# Designing a nanobody against a fungal lipocalin-like protein

The surface this nanobody covers is a short helical stretch and its neighbouring loops on a lipocalin-like domain-containing protein from Nectriaceae. All structures and effects described here come from computational predictions, assessed at the binding interface, and none is measured.

Target sequence: MAAPAEKTITDFSGKWLLNKNLSDSSEPILALQGIGYLTRKGIGLASITIDVNQYNAPPKPPNTSTDVFTHVDITQTASGLSSTQENRCLDFEEREHSDWLFGAVKGRSRFITLDEVEDDFLKEGWLVEGEGKFIQSIAESVDNGWVATQIWGFEEIKGERRYVRHIVVTKGDKRVTAKLIYDYQG

Starting nanobody: QVQLVESGGGLVQAGGSLRLSCAASGFTLKNDLSWWYRQAPGKEREWVAAILSLGGATWYADSVKGRFTISRDNAKNTVYLQMNSLKPEDTAVYYCNVHQAIDYDDYDDYWGQGTQVTVSA

Modelled complex:
């Protein structure tokens, strides 16, 4: 359902369900990311949930800073298929991760404000709350030549506040986008 | 020539069971996503179950979850739908549908002719 007021970009731990009726199809972005037809159709049938654990702690290697950074550890599950793990430290340091779906990916993430965002699709539509912060997530495929850039935040969707991701995937001259809208599960 | 032939339909009392078969010929069920759909009179066709060839993942519509089981036998080139605890609202023509992957981004879409299932009160 709608995101509770206490869930914000600085504390959105909990379970979230992709609302496929409100969201764009993931098909075009998955296709550009090199995901085969059968897997894309399976993802289309699956219920997609993310389990978010957000906390503050010192950064992980390679960052040697003694400062505290936000970490967002995400388990994404597609029913009937396997899950993926995305453990992000918001220090914008590049870290490599590999999973069954996307293979090897170099990721980096940070808090960002909209005036630092250049792409119109990534910048538009948001509720600007609190300190005006959003999360930027950049993932670059090691082997498949795509880059996925995401902004995470909250939007008013059909009169209700919801967690939303704006996603741009590029590969060579190609660019595809998707807006993914989530229901809070608890 | 590619064909999907459904069989196993018929008349059954509520609470009973039926097993539907979908035999493929002219291609091998190897790299496919296979489905069962149904269409009751005056209703739109709806999916009820799906099975992915690799890994065997299965999915069900809420209306049949826990009562129906989709399965496959690769040696017999056949997809099955086991229907238990049947209800009158399960009365429909049941269709087999196969999305056969041709390559990474392309597929063929095959349909059977359907088999009638009638569940009496």
């Amino acid at each position: 359902m709608a995101a509770p007021a206490e869930k914000t970009i600085t504390d959105f731990s909990g379970k979230w369900l992709l609302n496929k009726n409100l969201s764009d199809s993931s098909e075009p972005i998955l296709a550009l990311q090199g995901i085969g037809y059968l897997t894309r159709k399976g993802i289309g049938l699956a219920s997609i949930t993310i389990d978010v654990n957000q906390y503050n702690a010192p950064p992980k290697p390679p960052n040697t800073s003694t400062d505290v950074f936000t970490h967002v550890d995400i388990t994404q599950t597609a029913s009937g298929l396997s899950s993926t793990q995305e453990n992000r430290c918001l220090d914008f340091e590049e870290r490599e991760h590999s999973d069954w779906l996307f293979g090897a990916v170099k990721g980096r993430s940070r808090f960002i404000t909209l005036d630092e965002v250049e792409d119109d699709f990534l910048k538009e539509g948001w509720l600007v709350e609190g300190e005006g912060k959003f999360i930027q997530s950049i993932a670059e495929s090691v082997d498949n030549g795509w880059v996925a850039t995401q902004i995470w935040g909250f939007e008013e969707i059909k009169g209700e506040r919801r967690y939303v991701r704006h996603i741009v995937v590029t590969k060579g001259d190609k660019r595809v986008t998707a807006k993914l809208i989530y229901d809070y599960q608890g | 020539q590619v064909q999907l032939v459904e069989s196993g339909g018929g008349l059954v009392q509520a609470g009973g069971s039926l097993r539907l078969s979908c035999a493929a010929s002219g291609f091998t069920l190897k790299n496919d996503l296979s489905w069962w759909y149904r269409q009751a009179p005056g209703k739109e066709r709806e999916w009820v179950a799906a099975i992915l060839s690799l890994g065997g993942a299965t999915w069900y519509a809420d209306s049949v979850k826990g009562r129906f089981t989709i399965s496959r036998d690769n040696a017999k080139n056949t997809v099955y739908l086991q229907m238990n605890s049947l209800k009158p609202e399960d009365t429909a023509v049941y269709y087999c549908n196969v999305h056969q992957a041709i390559d990474y981004d392309d597929y063929d879409d095959y349909w059977g002719q359907g088999t009638q299932v009638t569940v009496s009160a």

Residues are numbered sequentially along each chain, not by an antibody scheme. The target's helix presents Tyr37, Leu38 and Leu45 alongside positively charged Arg40 and Lys41. It is preceded by a loop from Gly34 to Gly36, and Ser79 to Leu81 lie nearby. Each round mutates the binder and compares the variant with the running best, initially the starting nanobody.

## Round 1

Q: The binder's Tyr107, in CDR3, rests against the target's Tyr37. What does Y107N do?

A: Computed binding goes down sharply, and the starting design stays. The variant cannot be placed reliably on the target. Small, polar asparagine probably offers Tyr37 too little nonpolar surface.

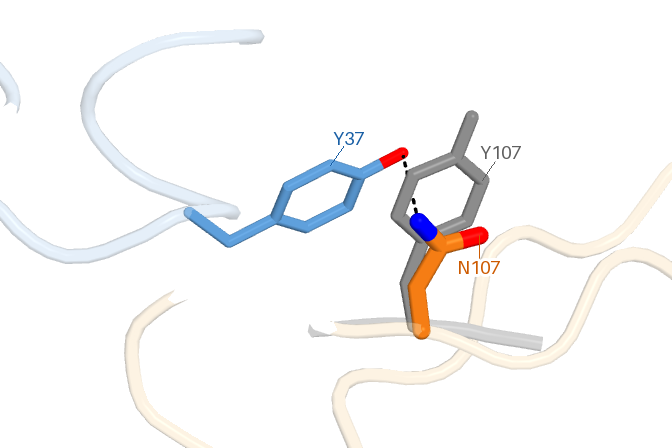
Y107N near the target's Tyr37, with the old side chain gray, the new one orange and the target blue. Here and below, any dashes link polar atoms that lie close in one sampled model; a bond that most other predictions lack is treated as absent in the text.

## Round 2

Q: Tyr104 in CDR3 lies along the target's Gly34, Ile35 and Gly36, hydrogen bonding to both glycine backbones and pairing its own backbone with that of Tyr37. How does Y104Q fare?

A: It is predicted to bind better and becomes the running best. Gln104 keeps the Tyr37 pairing and the Gly34 contact, while hydrogen bonding to the target's Ala31 backbone and, through its own backbone, to Arg40. A slim, flexible amide may fit this exposed backbone better than a ring.

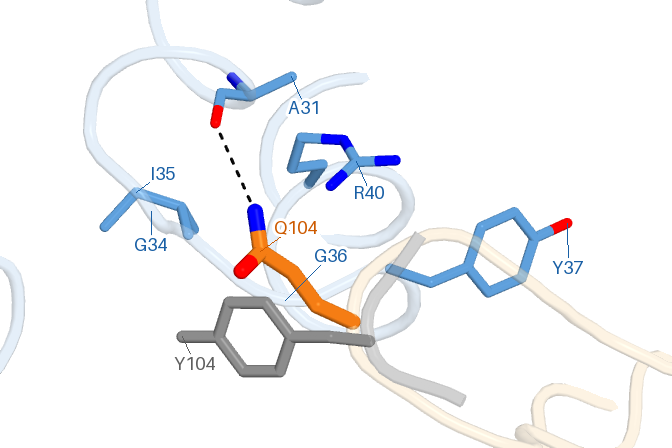
Y104Q with the target's Ala31, Gly34 to Tyr37, and Arg40.

## Round 3

Q: Asp105 in CDR3 forms a salt bridge with the target's Arg40. What follows from D105L?

A: A large predicted loss, so Asp105 stays. Leucine only grazes the target's Ala31, Tyr37 and Arg40. It is similar in size to aspartate but uncharged, which points to the missing salt bridge.

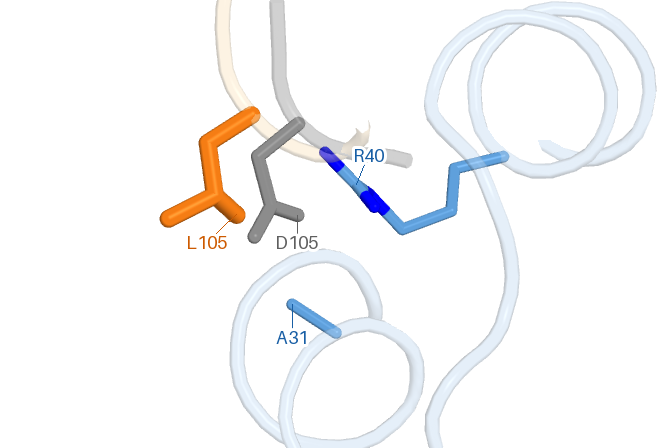
D105L with the target's Ala31 and Arg40.

## Round 4

Q: Trp59 in CDR2 covers the target's Gly42, Leu45, Ala46 and Leu81 and hydrogen bonds to the Ser79 backbone. Gln104 holds the target's Ala31, Gly34, Tyr37 and Arg40. What about W59V+Q104D?

A: The pair underperforms badly in silico and is dropped. No dependable pose emerges. Valine lacks tryptophan's broad face and ring NH, while aspartate is shorter than glutamine and charged, so either could be responsible.

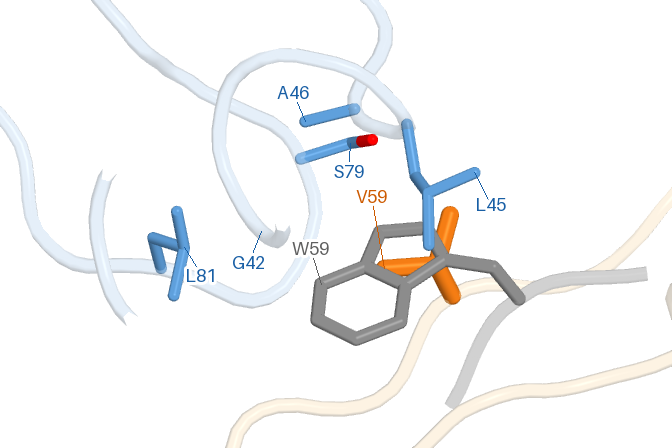
W59V with the target's Gly42, Leu45, Ala46, Ser79 and Leu81.

## Round 5

Q: In CDR1, Asn31 brushes the target's Leu38, and Leu33 leans on Lys41 and Leu45. What is the effect of N31R+L33Q?

A: The predicted effect is strongly negative, and neither mutation is kept. The binder's placement becomes uncertain. Glutamine makes a nonpolar contact polar, and arginine adds positive charge near an already positive helix, but their effects cannot be separated.

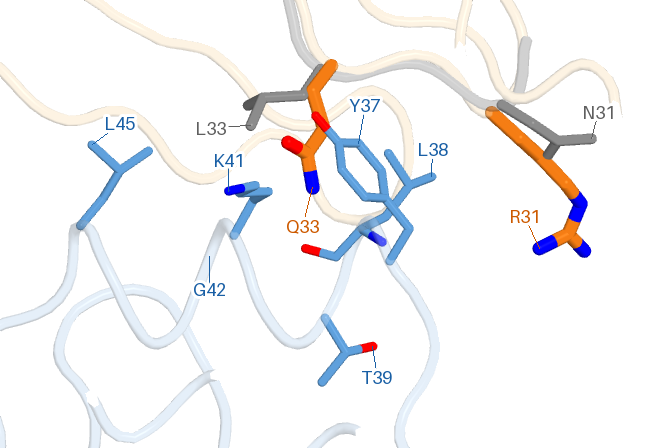
N31R+L33Q laid onto the earlier design's pose, with the target's Tyr37, Leu38, Thr39, Lys41, Gly42 and Leu45.

## Round 6

Q: Ala50 in CDR2 just reaches the target's Leu45, and the binder's Tyr107 sits on the target's Tyr37. How does A50L+Y107H compare?

A: It is predicted to bind much worse, with no trustworthy pose, and is set aside. Leucine may crowd the space beside Leu45, or histidine may be too polar a partner for Tyr37.

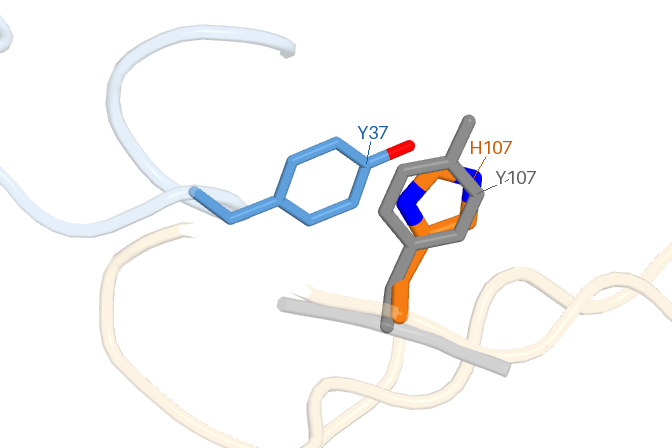
Y107H beside the target's Tyr37.

## Round 7

Q: Gly55 in CDR2 makes no lasting contact with the target, while the binder's Tyr107 still meets the target's Tyr37. What happens with G55F+Y107V?

A: Computed binding goes up, and both mutations join the running best. Phe55 reaches the target's Leu81, Ser82 and Trp100. Val107 keeps the Tyr37 contact, although Gln104 loses its backbone bond to the target's Arg40. Burying more nonpolar surface is a plausible source of the gain, but neither mutation is tested alone.

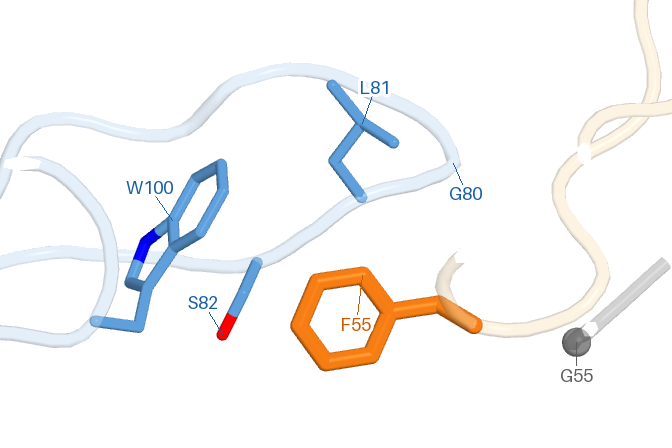
G55F with the target's Gly80, Leu81, Ser82 and Trp100.

## Round 8

Q: The binder's Val107 now touches the target's Tyr37. What does V107L change?

A: The variant is predicted to bind worse, so valine remains. Leucine touches Tyr37 too, and the contacts do not explain the difference.

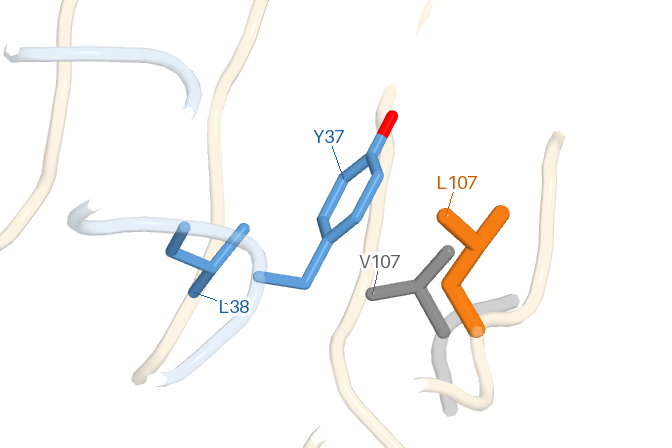
V107L with the target's Tyr37 and Leu38.

## Round 9

Q: The binder's Asn31 skims the target's Leu38, and Leu33 lies against Lys41. How does N31D+L33V do?

A: Computed binding falls steeply, and the pair is discarded. Both new residues keep those contacts, but the binder's Phe55 loses the target's Ser82. Shorter valine may let the binder shift, though the added charge could also matter.

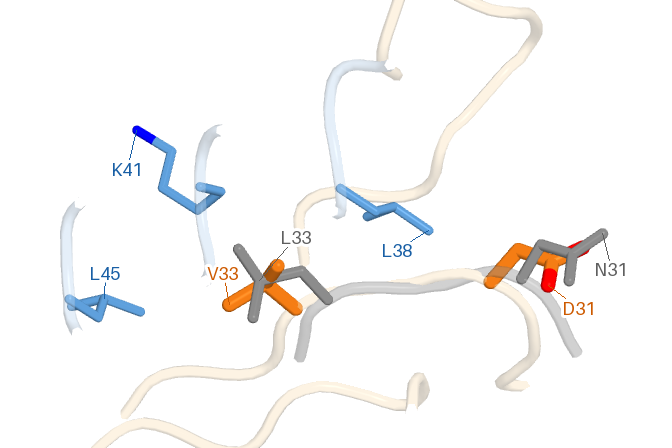
N31D+L33V with the target's Leu38, Lys41 and Leu45.

## Round 10

Q: The binder's Leu33 contacts the target's Lys41, and Ala57 in CDR2 sits against Gly80. What comes of L33F+A57V?

A: The predicted loss is large, and the running best stands. The complex has no convincing pose. Both side chains grow, so crowding at either site is possible.

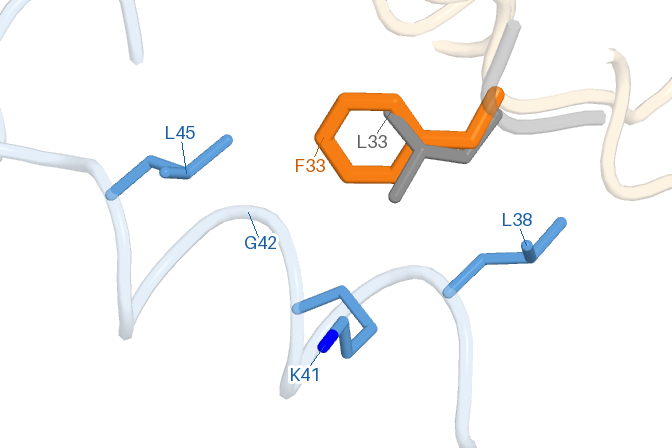
L33F with the target's Leu38, Lys41, Gly42 and Leu45.

## Round 11

Q: With the binder's Leu33 against the target's Lys41, what does L33V do alone?

A: It underperforms heavily in silico and is not kept. Its pose is unreliable, so valine is enough to cause a loss without N31D. Leucine's reach and shape probably matter as well as its nonpolar character.

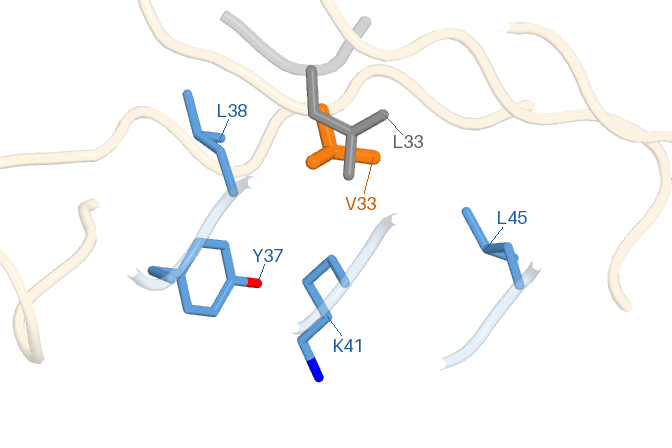
L33V with the target's Tyr37, Leu38, Lys41 and Leu45.

## Round 12

Q: Leu52 in CDR2 nestles against the target's Leu38. What is the result of L52M?

A: The predicted effect is negative, and Leu52 stays. Methionine still meets Leu38, but the binder's Gln104 slips off the target's Gly34. The longer, more flexible side chain may seat the binder differently.

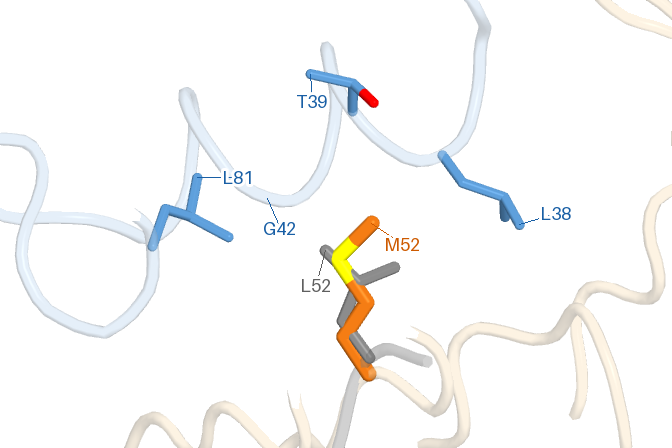
L52M with the target's Leu38, Thr39, Gly42 and Leu81.

## Round 13

Q: The binder's Leu33 touches the target's Lys41, and Phe55 covers Leu81, Ser82 and Trp100. How does L33I+F55G fare?

A: It is predicted to bind worse and is dropped. Ile33 touches the target's Leu38 as well as Lys41, but Gly55 makes no stable contact and the binder's Trp59 loses the target's Ala46. Removing the ring is a likely cause, although isoleucine may contribute.

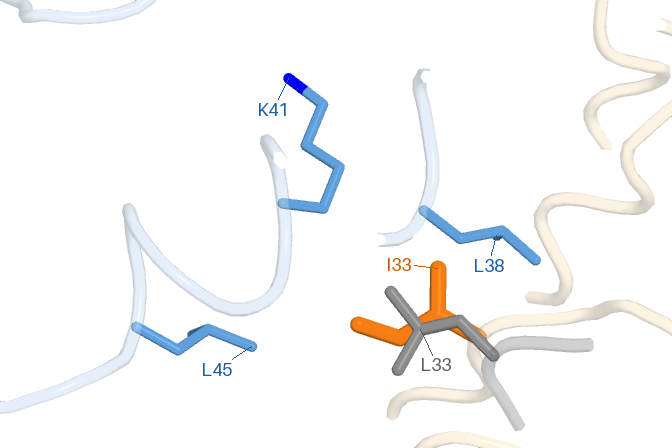
L33I with the target's Leu38, Lys41 and Leu45.

## Round 14

Q: Leu54 in CDR2 lightly touches the target's Thr39, Leu81 and Trp100. Gln104 lies on the target's Gly34 and Ile35 and pairs backbones with Tyr37. What does L54I+Q104Y bring?

A: Computed binding goes down, leaving the running best unchanged. Ile54 rests on the target's Leu38, and Tyr104 hydrogen bonds along the Gly34 to Gly36 backbone while keeping the Tyr37 pairing. The binder's Phe55 loses the target's Ser82. The result agrees with the earlier preference for glutamine despite tyrosine's hydrogen bonds, but L54I may share responsibility.

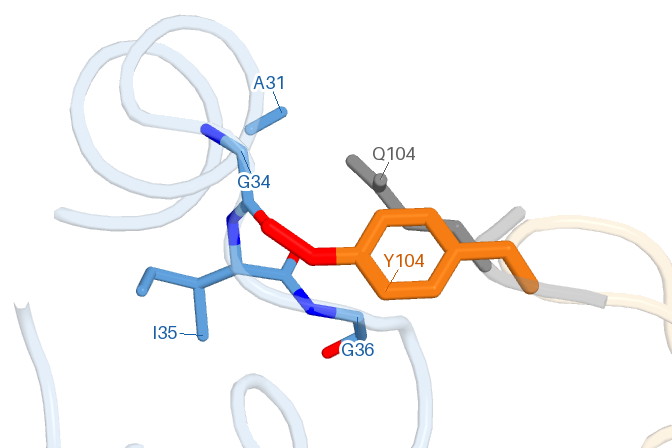
Q104Y with the target's Ala31, Gly34, Ile35 and Gly36.

## Round 15

Q: The binder's Asp105 pairs with the target's Arg40. What about D105E?

A: Predicted binding is essentially unchanged, and Asp105 is retained. Glutamate keeps the salt bridge, while the binder's Gln104 trades the target's Gly34 for Gly36. Together with D105L, this suggests that charge matters more here than exact length.

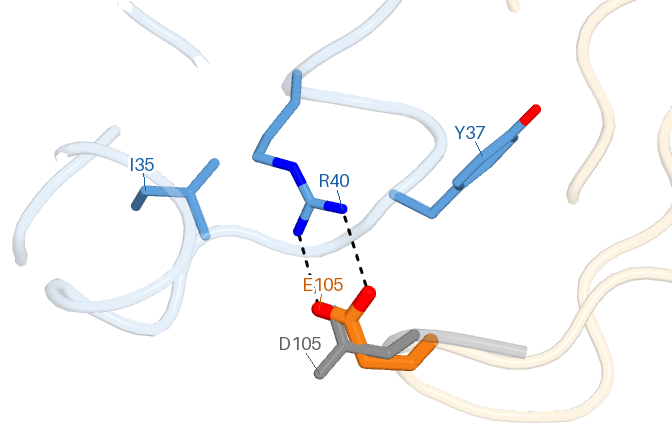
D105E with the target's Ile35, Tyr37 and Arg40.

## Round 16

Q: The binder's Leu33 lies beside the target's positively charged Lys41. What does L33D do?

A: It is predicted to bind far worse, so leucine stays. No credible pose is found. Lysine has a long hydrocarbon stem, and this position probably needs to fit against that stem more than it needs an opposite charge.

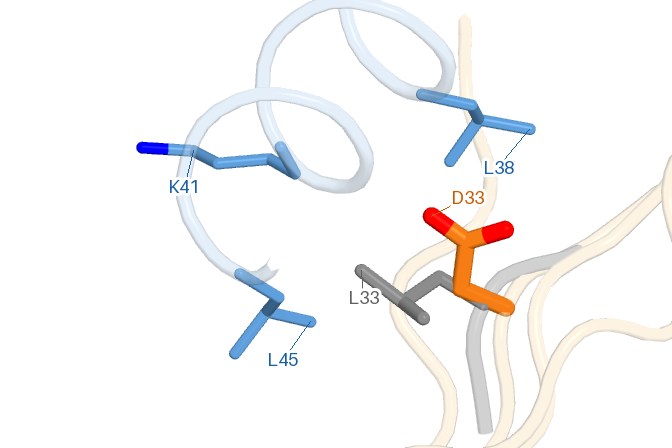
L33D laid onto the earlier design's pose, with the target's Leu38, Lys41 and Leu45.

## Round 17

Q: The binder's Ala50 grazes the target's Leu45, and His99 in CDR3 both touches and hydrogen bonds to Tyr37. How does A50H+H99F compare?

A: The predicted effect is strongly negative, and the pair is discarded. The binding pose is again in doubt. Both variants that enlarge Ala50 fare badly, suggesting limited room, but each carries another mutation. Here phenylalanine could also be too bulky.

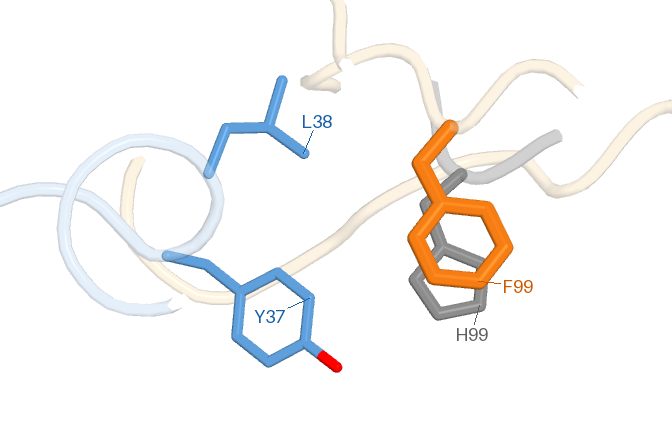
H99F with the target's Tyr37 and Leu38.

## Round 18

Q: Gly56 in CDR2 has no consistent target contact, and the binder's His99 bonds to and rests on the target's Tyr37. What follows from G56N+H99L?

A: The pair outperforms the running best in silico and replaces it. Asn56 also makes no consistent contact, and Leu99 only brushes the target's Tyr37 and Leu38. The histidine's hydrogen bond appears dispensable, but the contacts neither explain the gain nor show which mutation supplies it.

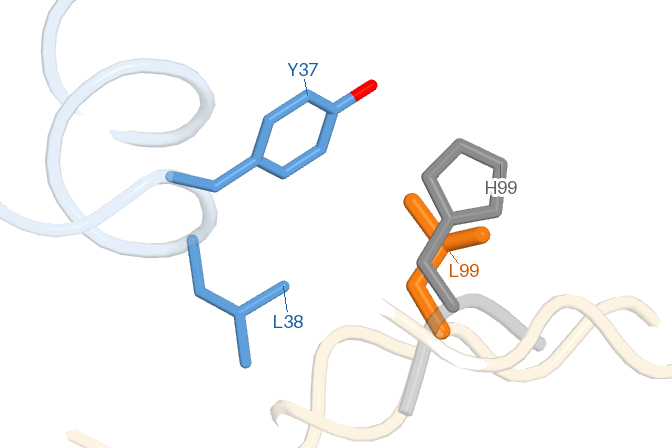
H99L with the target's Tyr37 and Leu38.

## What this target wants from a binder

The best design overall carries G55F+G56N+H99L+Y104Q+Y107V. It is predicted to bind far better than the starting nanobody, and its modelled interface is confident.

Final nanobody: QVQLVESGGGLVQAGGSLRLSCAASGFTLKNDLSWWYRQAPGKEREWVAAILSLFNATWYADSVKGRFTISRDNAKNTVYLQMNSLKPEDTAVYYCNVLQAIDQDDVDDYWGQGTQVTVSA

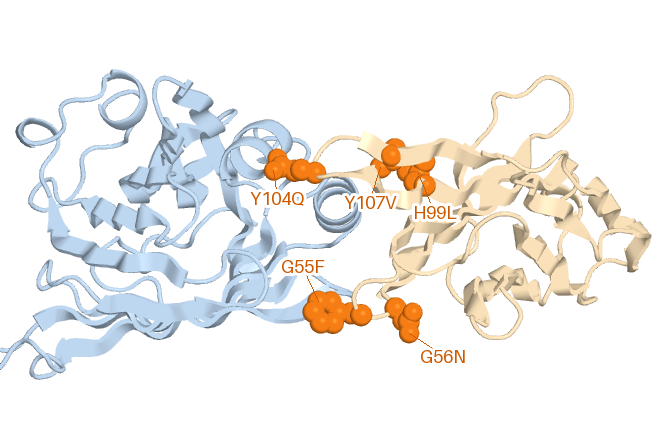
The final complex, with the target pale blue, the binder pale orange and side chains that differ from the start as orange spheres.

The predictions favor nonpolar cover along the target's helix. The binder's Leu33 meets Lys41, Leu52 and Ala101 meet Leu38, and Val107 meets Tyr37 and Leu38. Its Trp35 and Trp47, never varied, rest on the target's Leu45. Shape seems to count, since even L33V, L52M and V107L lower computed binding.

Around the target's Leu81, the favored design uses aromatic side chains. The binder's Trp59 bridges from the helix and bonds to the target's Ser79 backbone, while Phe55 extends onto Ser82 and Trp100, with the binder's Leu54 and Ala57 alongside. Support for these choices, as for Asn56 and Leu99, comes only from paired mutations.

In CDR3, the predictions favor glutamine at 104 against the target's exposed backbone and an acidic residue at 105 for the target's Arg40. They argue against removing that charge, replacing Leu33, or putting a small polar residue at 107, and more tentatively against enlarging Ala50 or shrinking Trp59.